The binder in this run covers one flank of CopZ, a copper chaperone from Bacillales: a helix, the strand beside it that runs toward the end of the chain, and the nearby loops.

The target's sequence is: MTKQIQLQVSGMSCQSCVKSVTESAMALDGVENVDVSLEGGSVEIAFDESKTDMGSIAEAIEEQGYEVGMFQE

The starting design, a 91-residue minibinder, is: PSERAIDRLIEEIVDTMRRILPRLARVFRRNLREAVRRARRRLSDREILEALRIILERAREEERRVSPDDQAARERAFMEIMSLVRRRLMQ

A model of the two together, with the target as the first chain:
Amino acid sequence: MTKQIQLQVSGMSCQSCVKSVTESAMALDGVENVDVSLEGGSVEIAFDESKTDMGSIAEAIEEQGYEVGMFQE
Amino acid sequence: PSERAIDRLIEEIVDTMRRILPRLARVFRRNLREAVRRARRRLSDREILEALRIILERAREEERRVSPDDQAARERAFMEIMSLVRRRLMQ
Repeated sequence: MTKQIQLQVSGMSCQSCVKSVTESAMALDGVENVDVSLEGGSVEIAFDESKTDMGSIAEAIEEQGYEVGMFQE
Repeated sequence: PSERAIDRLIEEIVDTMRRILPRLARVFRRNLREAVRRARRRLSDREILEALRIILERAREEERRVSPDDQAARERAFMEIMSLVRRRLMQ
């Protein structure tokens, strides 16, 4: 089943940061879509709950040097 | 003295949340510390301690309730505690 979450991400200051976050999250098996808002400092992610989870997604983003903040929904 | 008590409660809450969802414990700690920092502008130390005790009690209840094998339930419990932090400390 696909779940959608929105998380706050600090440290994204440019378009290459957007690509890095997108690529990091999309690399996880089960992540179906990633939509980054540089202006809002937010990332929306759709993922298959049977293949991955929000903790793994957050970990992948933080490994690239960004800080994950509050989760919604 | 109250700073130490606040710090102690923060760490107890974080330890509980680490047992619920270890991969997000660092994220939770960062958010809780920020929520407390912001709350000091509006709330007394006594009010912050009371909020933290309520949060800790609820976190311990969630830890006892959810199975270590049920990832979705653990994630829902994590989100419930995050929501409680927002309601008690960030309005």

Every structure and binding effect here is predicted by computer, and none has been measured. Each round swaps one or two binder residues in the working design, the best so far. At the outset, the calculation cannot place the binder reliably on CopZ.

What happens with Gln71Met and Phe78Tyr, both in the binder's fourth helix? The calculation is indifferent to the pair, so the starting design stays. In the variant, Met71 rests against the target's Asp53, and Tyr78 against its Met54 and Phe71, but there is no dependable earlier pose for comparison.

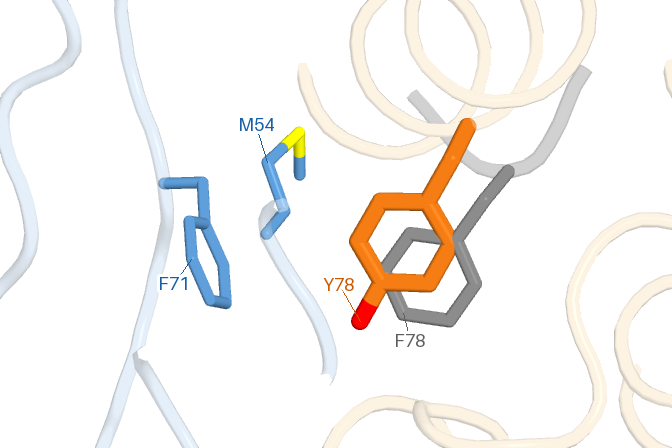
Phe78Tyr beside the target's Met54 and Phe71, with the old side chain in gray, the new one in orange and target residues in blue. Dashes in these pictures mark polar contacts in a single prediction; some don't hold up in repeat predictions, and the text doesn't count them.

How about Arg23Lys and Asn31Arg, in the second helix? This pair is disfavored by the calculation and dropped. The binder's placement is uncertain both before and after, so contacts offer no explanation.

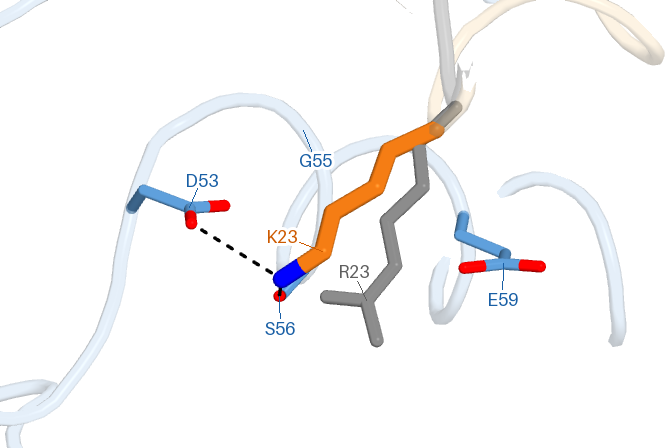
Arg23Lys near the target's Asp53, Gly55, Ser56 and Glu59.

What does Asn31Val do alone? It is strongly favored, and the variant becomes the working design. The binder now takes up a definite position, with Val31 against Gly69 and Met70 of the target's strand. Glycine has no side chain and methionine is greasy, so a compact hydrophobic residue probably suits this spot better than a polar amide.

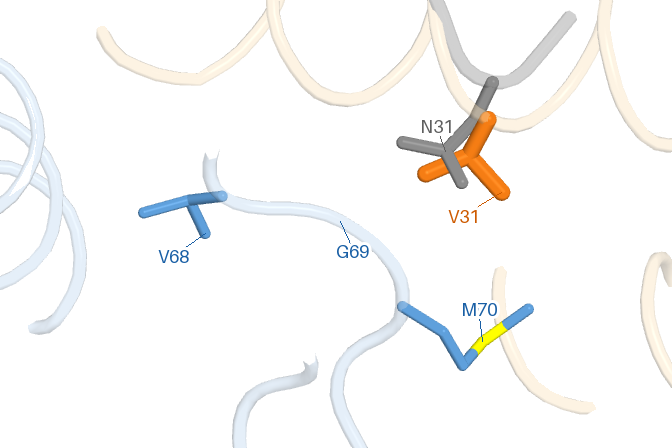
Asn31Val beside the target's Val68, Gly69 and Met70.

One helical turn away, what comes of Val27Ser? The calculation strongly disfavors it, and valine stays. Val27 nestles against the target's Val68, Gly69 and Phe71, whereas serine hydrogen-bonds to its Glu62 and the backbone of Val68. The binder's Arg23 also loses its salt bridge to the target's Asp53. The new hydrogen bonds appear to be poor payment for the lost hydrophobic fit.

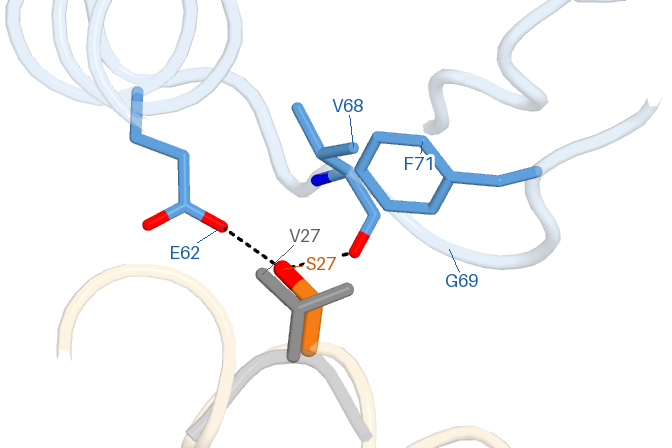
Val27Ser among the target's Glu62, Val68, Gly69 and Phe71.

How do Leu21Val, in a binder loop, and Leu24Met, in the second helix, fare? They are heavily disfavored and discarded. Leu21 only grazes the target's Met54, and valine makes no lasting contact. Leu24 lies against the target's Met54, Gly55 and Phe71, while methionine trades Met54 for Ala58. Both swaps retreat from Met54, which may be the cost, though their effects cannot be separated.

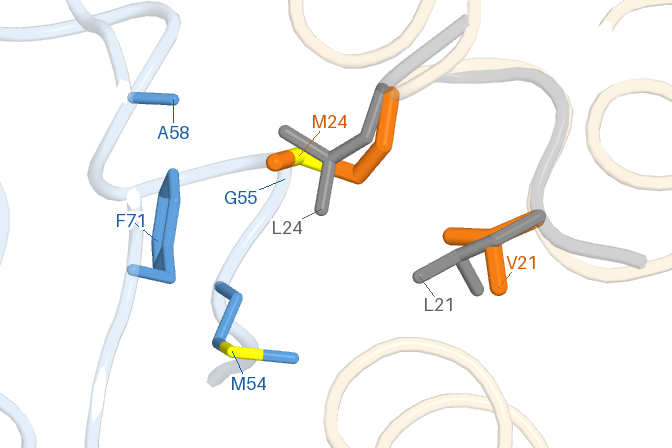
Leu24Met and Leu21Val with the target's Met54, Gly55, Ala58 and Phe71.

What does the calculation make of Val31Tyr? It disfavors the swap by a wide margin, so Val31 remains. Where valine sat against the target's Gly69 and Met70, tyrosine leaves the binder without a reliable placement. The large ring plausibly does not fit where the helix comes close to the strand.

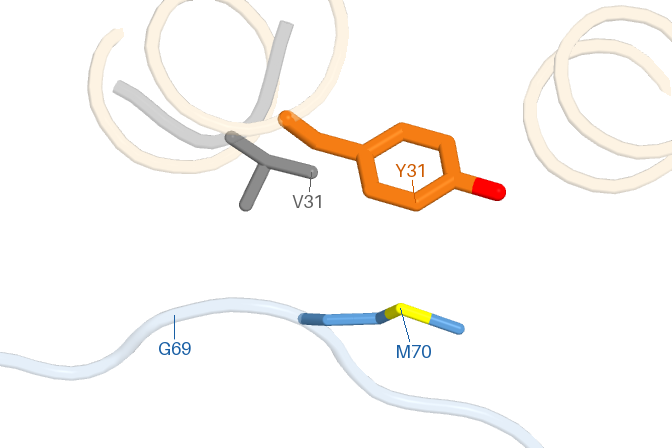
Val31Tyr beside the target's Gly69 and Met70.

And Val27Ile together with Phe78His? These are strongly disfavored and left behind. Isoleucine keeps valine's contacts and also reaches the target's Glu62. Histidine still touches the target's Met54 but loses Phe71, and the binder's Glu75 gives up a hydrogen bond to the Met54 backbone. A more polar ring on a greasy patch could be responsible, as could the extra bulk at position 27.

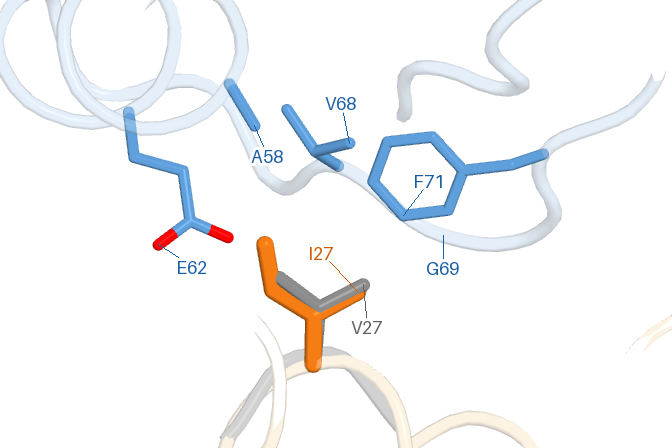
Val27Ile with the target's Ala58, Glu62, Val68, Gly69 and Phe71.

Where do Glu75Asp and Phe78Tyr lead? The pair is disfavored, and the working design stands. Glu75 forms a salt bridge with the target's Lys3 but sits near its acidic Glu49 and Asp53. The shorter aspartate gives up both the attraction and the repulsion while keeping the hydrogen bond to the Met54 backbone. Tyr78 touches the same residues as phenylalanine, though the binder's Met82 slips off the target's Phe71. These contacts do not single out a cause.

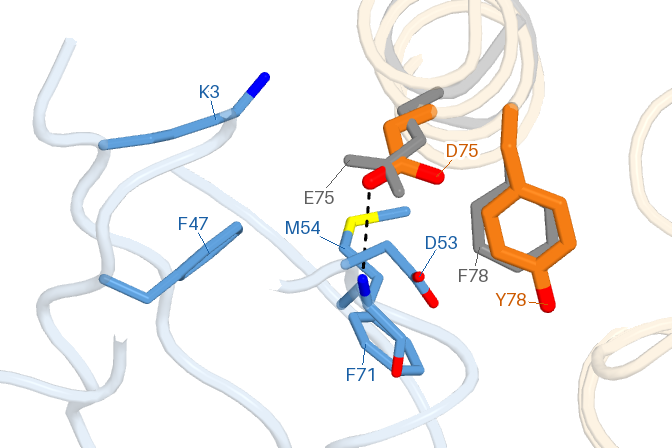
Glu75Asp and Phe78Tyr with the target's Lys3, Phe47, Asp53, Met54 and Phe71.

What about Glu75Leu and Phe78Ala at the same positions? The calculation strongly disfavors them, and neither is kept. Leucine leans on the target's Lys3 and Ile5, but its side chain can form neither glutamate's salt bridge nor its hydrogen bond. Alanine loses the ring's contacts with the target's Met54 and Phe71. The binder's Met79 leaves Met54 too, so the fourth helix seems to lose much of its hold there.

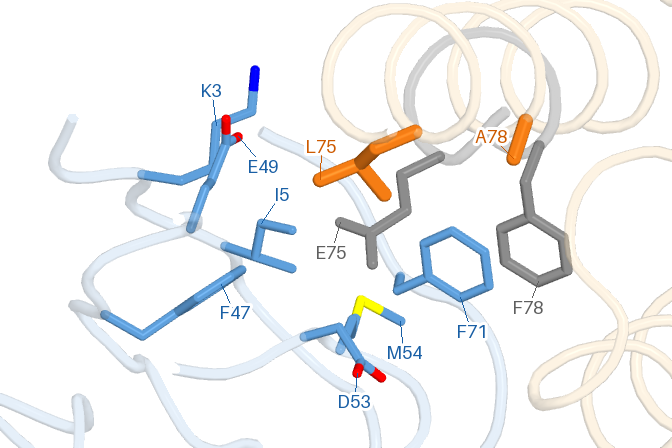
Glu75Leu and Phe78Ala near the target's Lys3, Ile5, Asp53, Met54 and Phe71.

How does Arg23Lys combine with Glu75Asp? This pairing is favored by the calculation, and both swaps join the working design. Lysine keeps arginine's hydrogen bond to the target's Ser56 and touches Gly55 and Glu59, but lacks its salt bridges to Asp53 and Glu59. Asp75 holds the target's Met54 backbone without crowding the nearby acids, and that relief may outweigh the lost salt bridges. Each swap was earlier part of a disfavored pair, a reminder that a pair's result says little about either member.

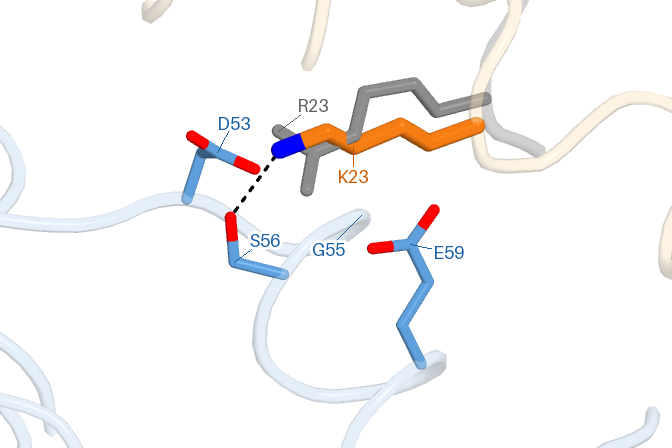
Arg23Lys beside the target's Asp53, Gly55, Ser56 and Glu59.

What follows from Asp75Glu with Arg86Lys? The result is disfavored, so Asp75 and Arg86 stay. Glutamate regains the salt bridge to the target's Lys3, along with the uncomfortable closeness to Asp53. Lys86 hydrogen-bonds to the target's Gln72, which arginine only brushed. The outcome fits the idea that like charges are costly here, although Lys86 could also contribute.

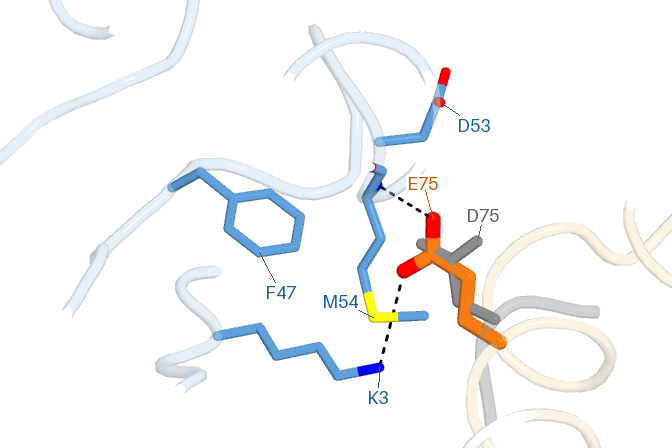
Asp75Glu near the target's Lys3, Phe47, Asp53 and Met54.

How do Val36Ala in the second helix and Val85Ile in the fourth turn out? The calculation favors them, and both are carried forward. Position 36 has no lasting target contact either way, but the longer Ile85 reaches the target's Met70, which valine did not. The binder's Lys23 and Arg26 gain salt bridges to the target's Glu59 and Glu62, while its Leu24 and Met82 come off the target's Phe71. Covering Met70 is a plausible benefit, though Ala36 might act indirectly.

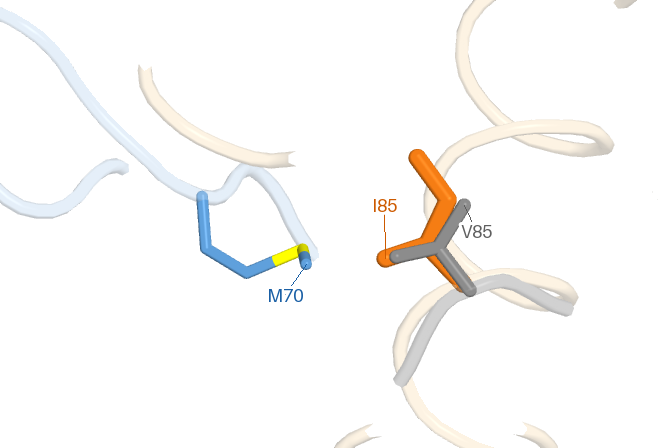
Val85Ile beside the target's Met70.

What is the effect of Gln71Asp and Phe78Trp? They are sharply disfavored and set aside. Before, the binder's Gln71 touched the target's Asp53, and Phe78 its Met54 and Phe71; afterward, no trustworthy pose emerges. Aspartate would put one negative charge beside another, and tryptophan may be too large for the site.

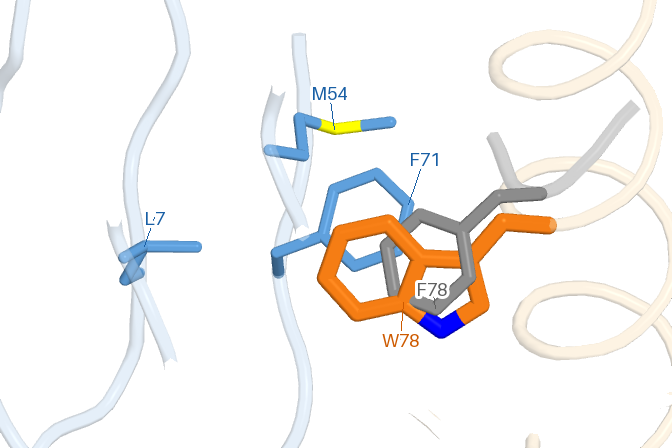
Phe78Trp with the target's Leu7, Met54 and Phe71.

What changes with Ala72Leu, in the fourth helix? It is neither favored nor disfavored, so alanine stays. Leucine settles against the target's Glu49, which alanine hardly reached, while the binder's Arg26 loses its salt bridge and its Met90 leaves the target's Met70. A greasy side chain probably gains little from an acidic loop residue.

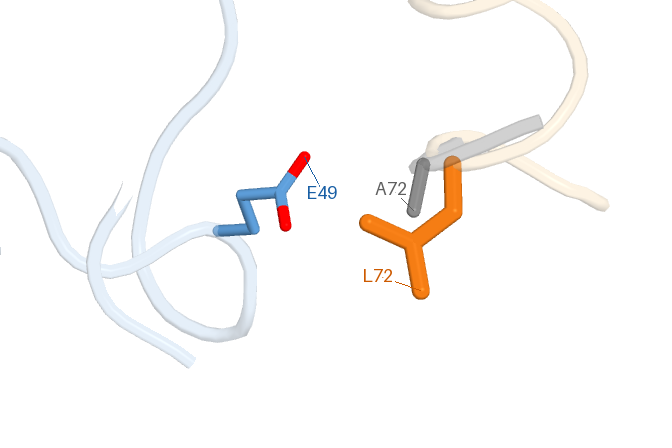
Ala72Leu beside the target's Glu49.

How is Met79Tyr received? It is strongly disfavored by the calculation and goes no further. The binder's Met79 lies among the target's Met54, Phe71, Gln72 and Glu73. Tyrosine picks up Ile5 but loses Phe71, and the binder's Asp75 loses its hydrogen bond to the Met54 backbone. The rigid ring seems to disturb the fit around it.

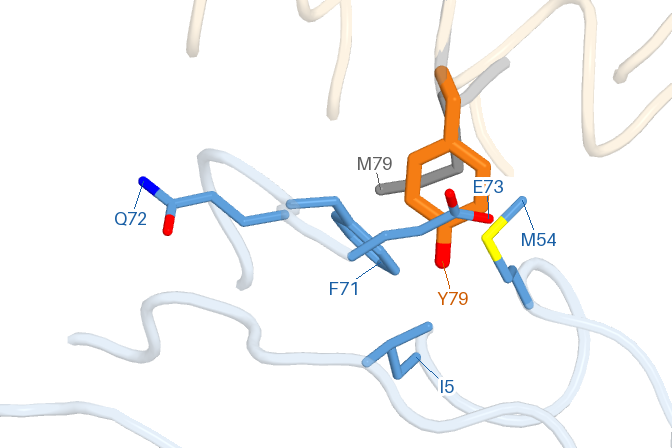
Met79Tyr among the target's Ile5, Met54, Phe71, Gln72 and Glu73.

Back on the second helix, what of Lys23Arg with Leu24Ile? The calculation heavily disfavors the pair, and it is dropped. Arginine adds a salt bridge to the target's Asp53 but leaves Gly55, while isoleucine keeps Gly55 and loses Met54. As with methionine at position 24, the setback coincides with lost Met54 contact, suggesting that leucine's shape matters, though arginine may share the blame.

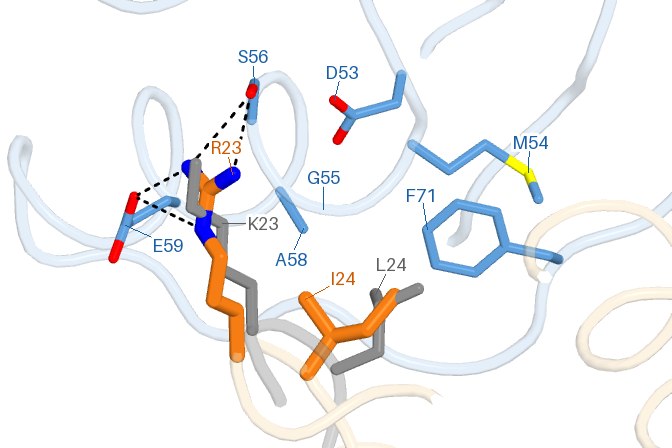
Lys23Arg and Leu24Ile near the target's Asp53, Met54, Gly55, Ser56 and Glu59.

And if those positions take Lys23His and Leu24Lys? These are strongly disfavored, leaving the working design unchanged. The binder no longer has a dependable position. Mostly uncharged histidine would be a weak substitute for lysine's salt bridge to the target's Glu59, and Lys24 would bring a charge to where leucine meets the target's Met54 and Gly55.

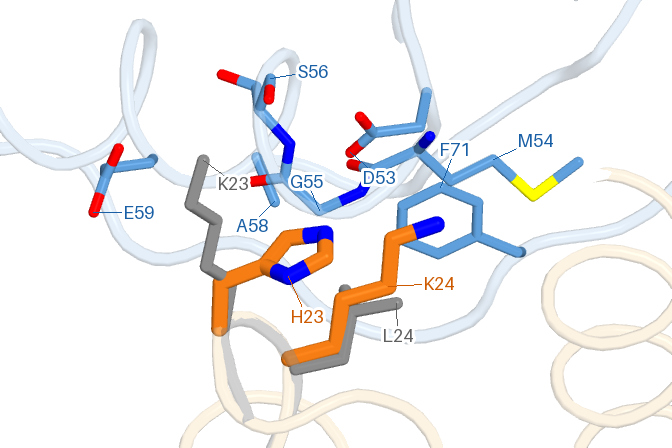
Leu24Lys and Lys23His, laid onto the earlier design's pose, near the target's Met54, Gly55, Ser56 and Glu59.

What do Gln71Met and Met79Ile do together? The calculation has no real preference, and they are not adopted. Met71 keeps glutamine's contact with the target's Asp53 and adds Ser50. Ile79 trades the target's Gln72 for Ile5 but, unlike tyrosine, holds both Met54 and Phe71, which may be why it appears tolerated. The binder's Arg74 gains a salt bridge to Asp53, with no net benefit.

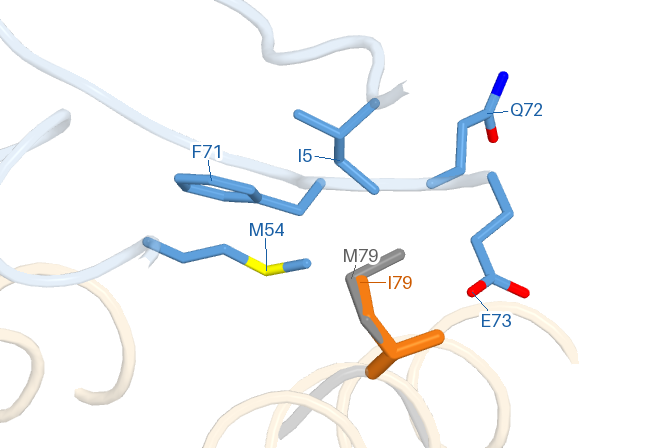
Met79Ile among the target's Ile5, Met54, Phe71, Gln72 and Glu73.

How does Met79Gln compare? It is strongly disfavored, and methionine stays. Of methionine's target neighbors, glutamine keeps only Glu73. The binder's Leu24 also leaves the target's Met54, and Lys23 loses its salt bridge. Glutamine is about methionine's size, so polarity is the likely problem.

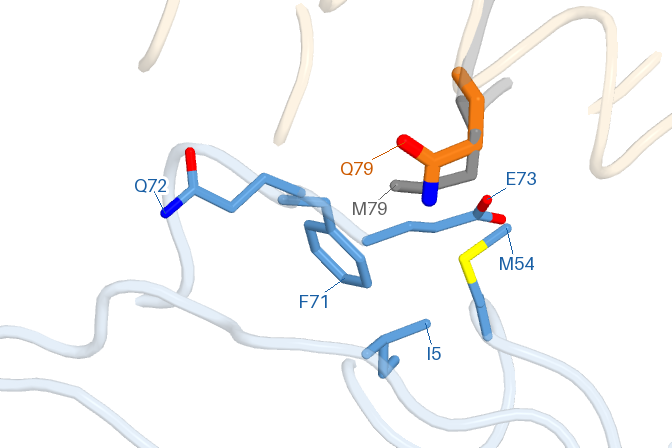
Met79Gln with the target's Ile5, Met54, Phe71, Gln72 and Glu73.

The best design overall carries Arg23Lys, Asn31Val, Val36Ala, Glu75Asp and Val85Ile. The calculation strongly favors it over the start and models its interface with confidence.

Its sequence is: PSERAIDRLIEEIVDTMRRILPKLARVFRRVLREAARRARRRLSDREILEALRIILERAREEERRVSPDDQAARDRAFMEIMSLIRRRLMQ

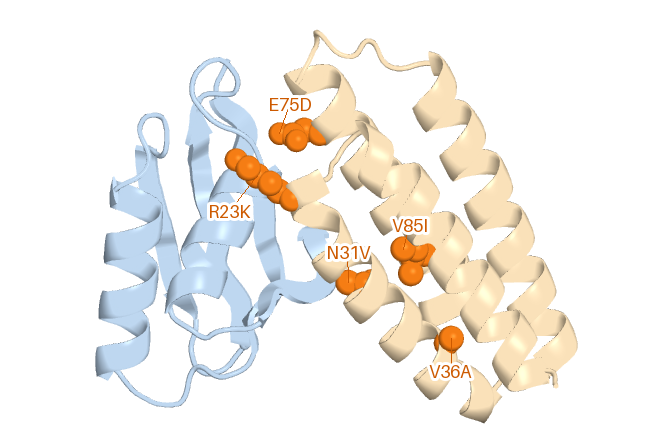
The whole final complex, with the target in pale blue, the binder in pale orange and side chains that differ from the start as orange spheres.

For this face of CopZ, the predictions favor closely fitted hydrophobic side chains over the target's Met54 and its Val68 to Phe71 stretch. On the binder's second helix, that means leucine at 24 against Met54 and Gly55, and compact valines at 27 and 31 against the strand. On the fourth, it means phenylalanine at 78 and methionine, or perhaps isoleucine, at 79, covering Met54 and Phe71. The binder's Met82, Ile85 and Met90 gather around the target's Met70.

Around that core, the predictions favor complementary polar groups. The binder's Lys23, Arg26 and Arg30 meet the target's Glu59, Glu62 and Glu67, while Arg30, Asp75 and Arg86 hydrogen-bond to the target's backbone. Several of these preferences rest on paired swaps or modelled contacts alone, and so are less certain.

The clearest things to avoid, by these predictions, are serine at 27, glutamine at 79, and a bulky tyrosine at 31 or 79. More tentatively, they argue against replacing Leu24 or Phe78, and against pushing negative charge toward the target's Asp53.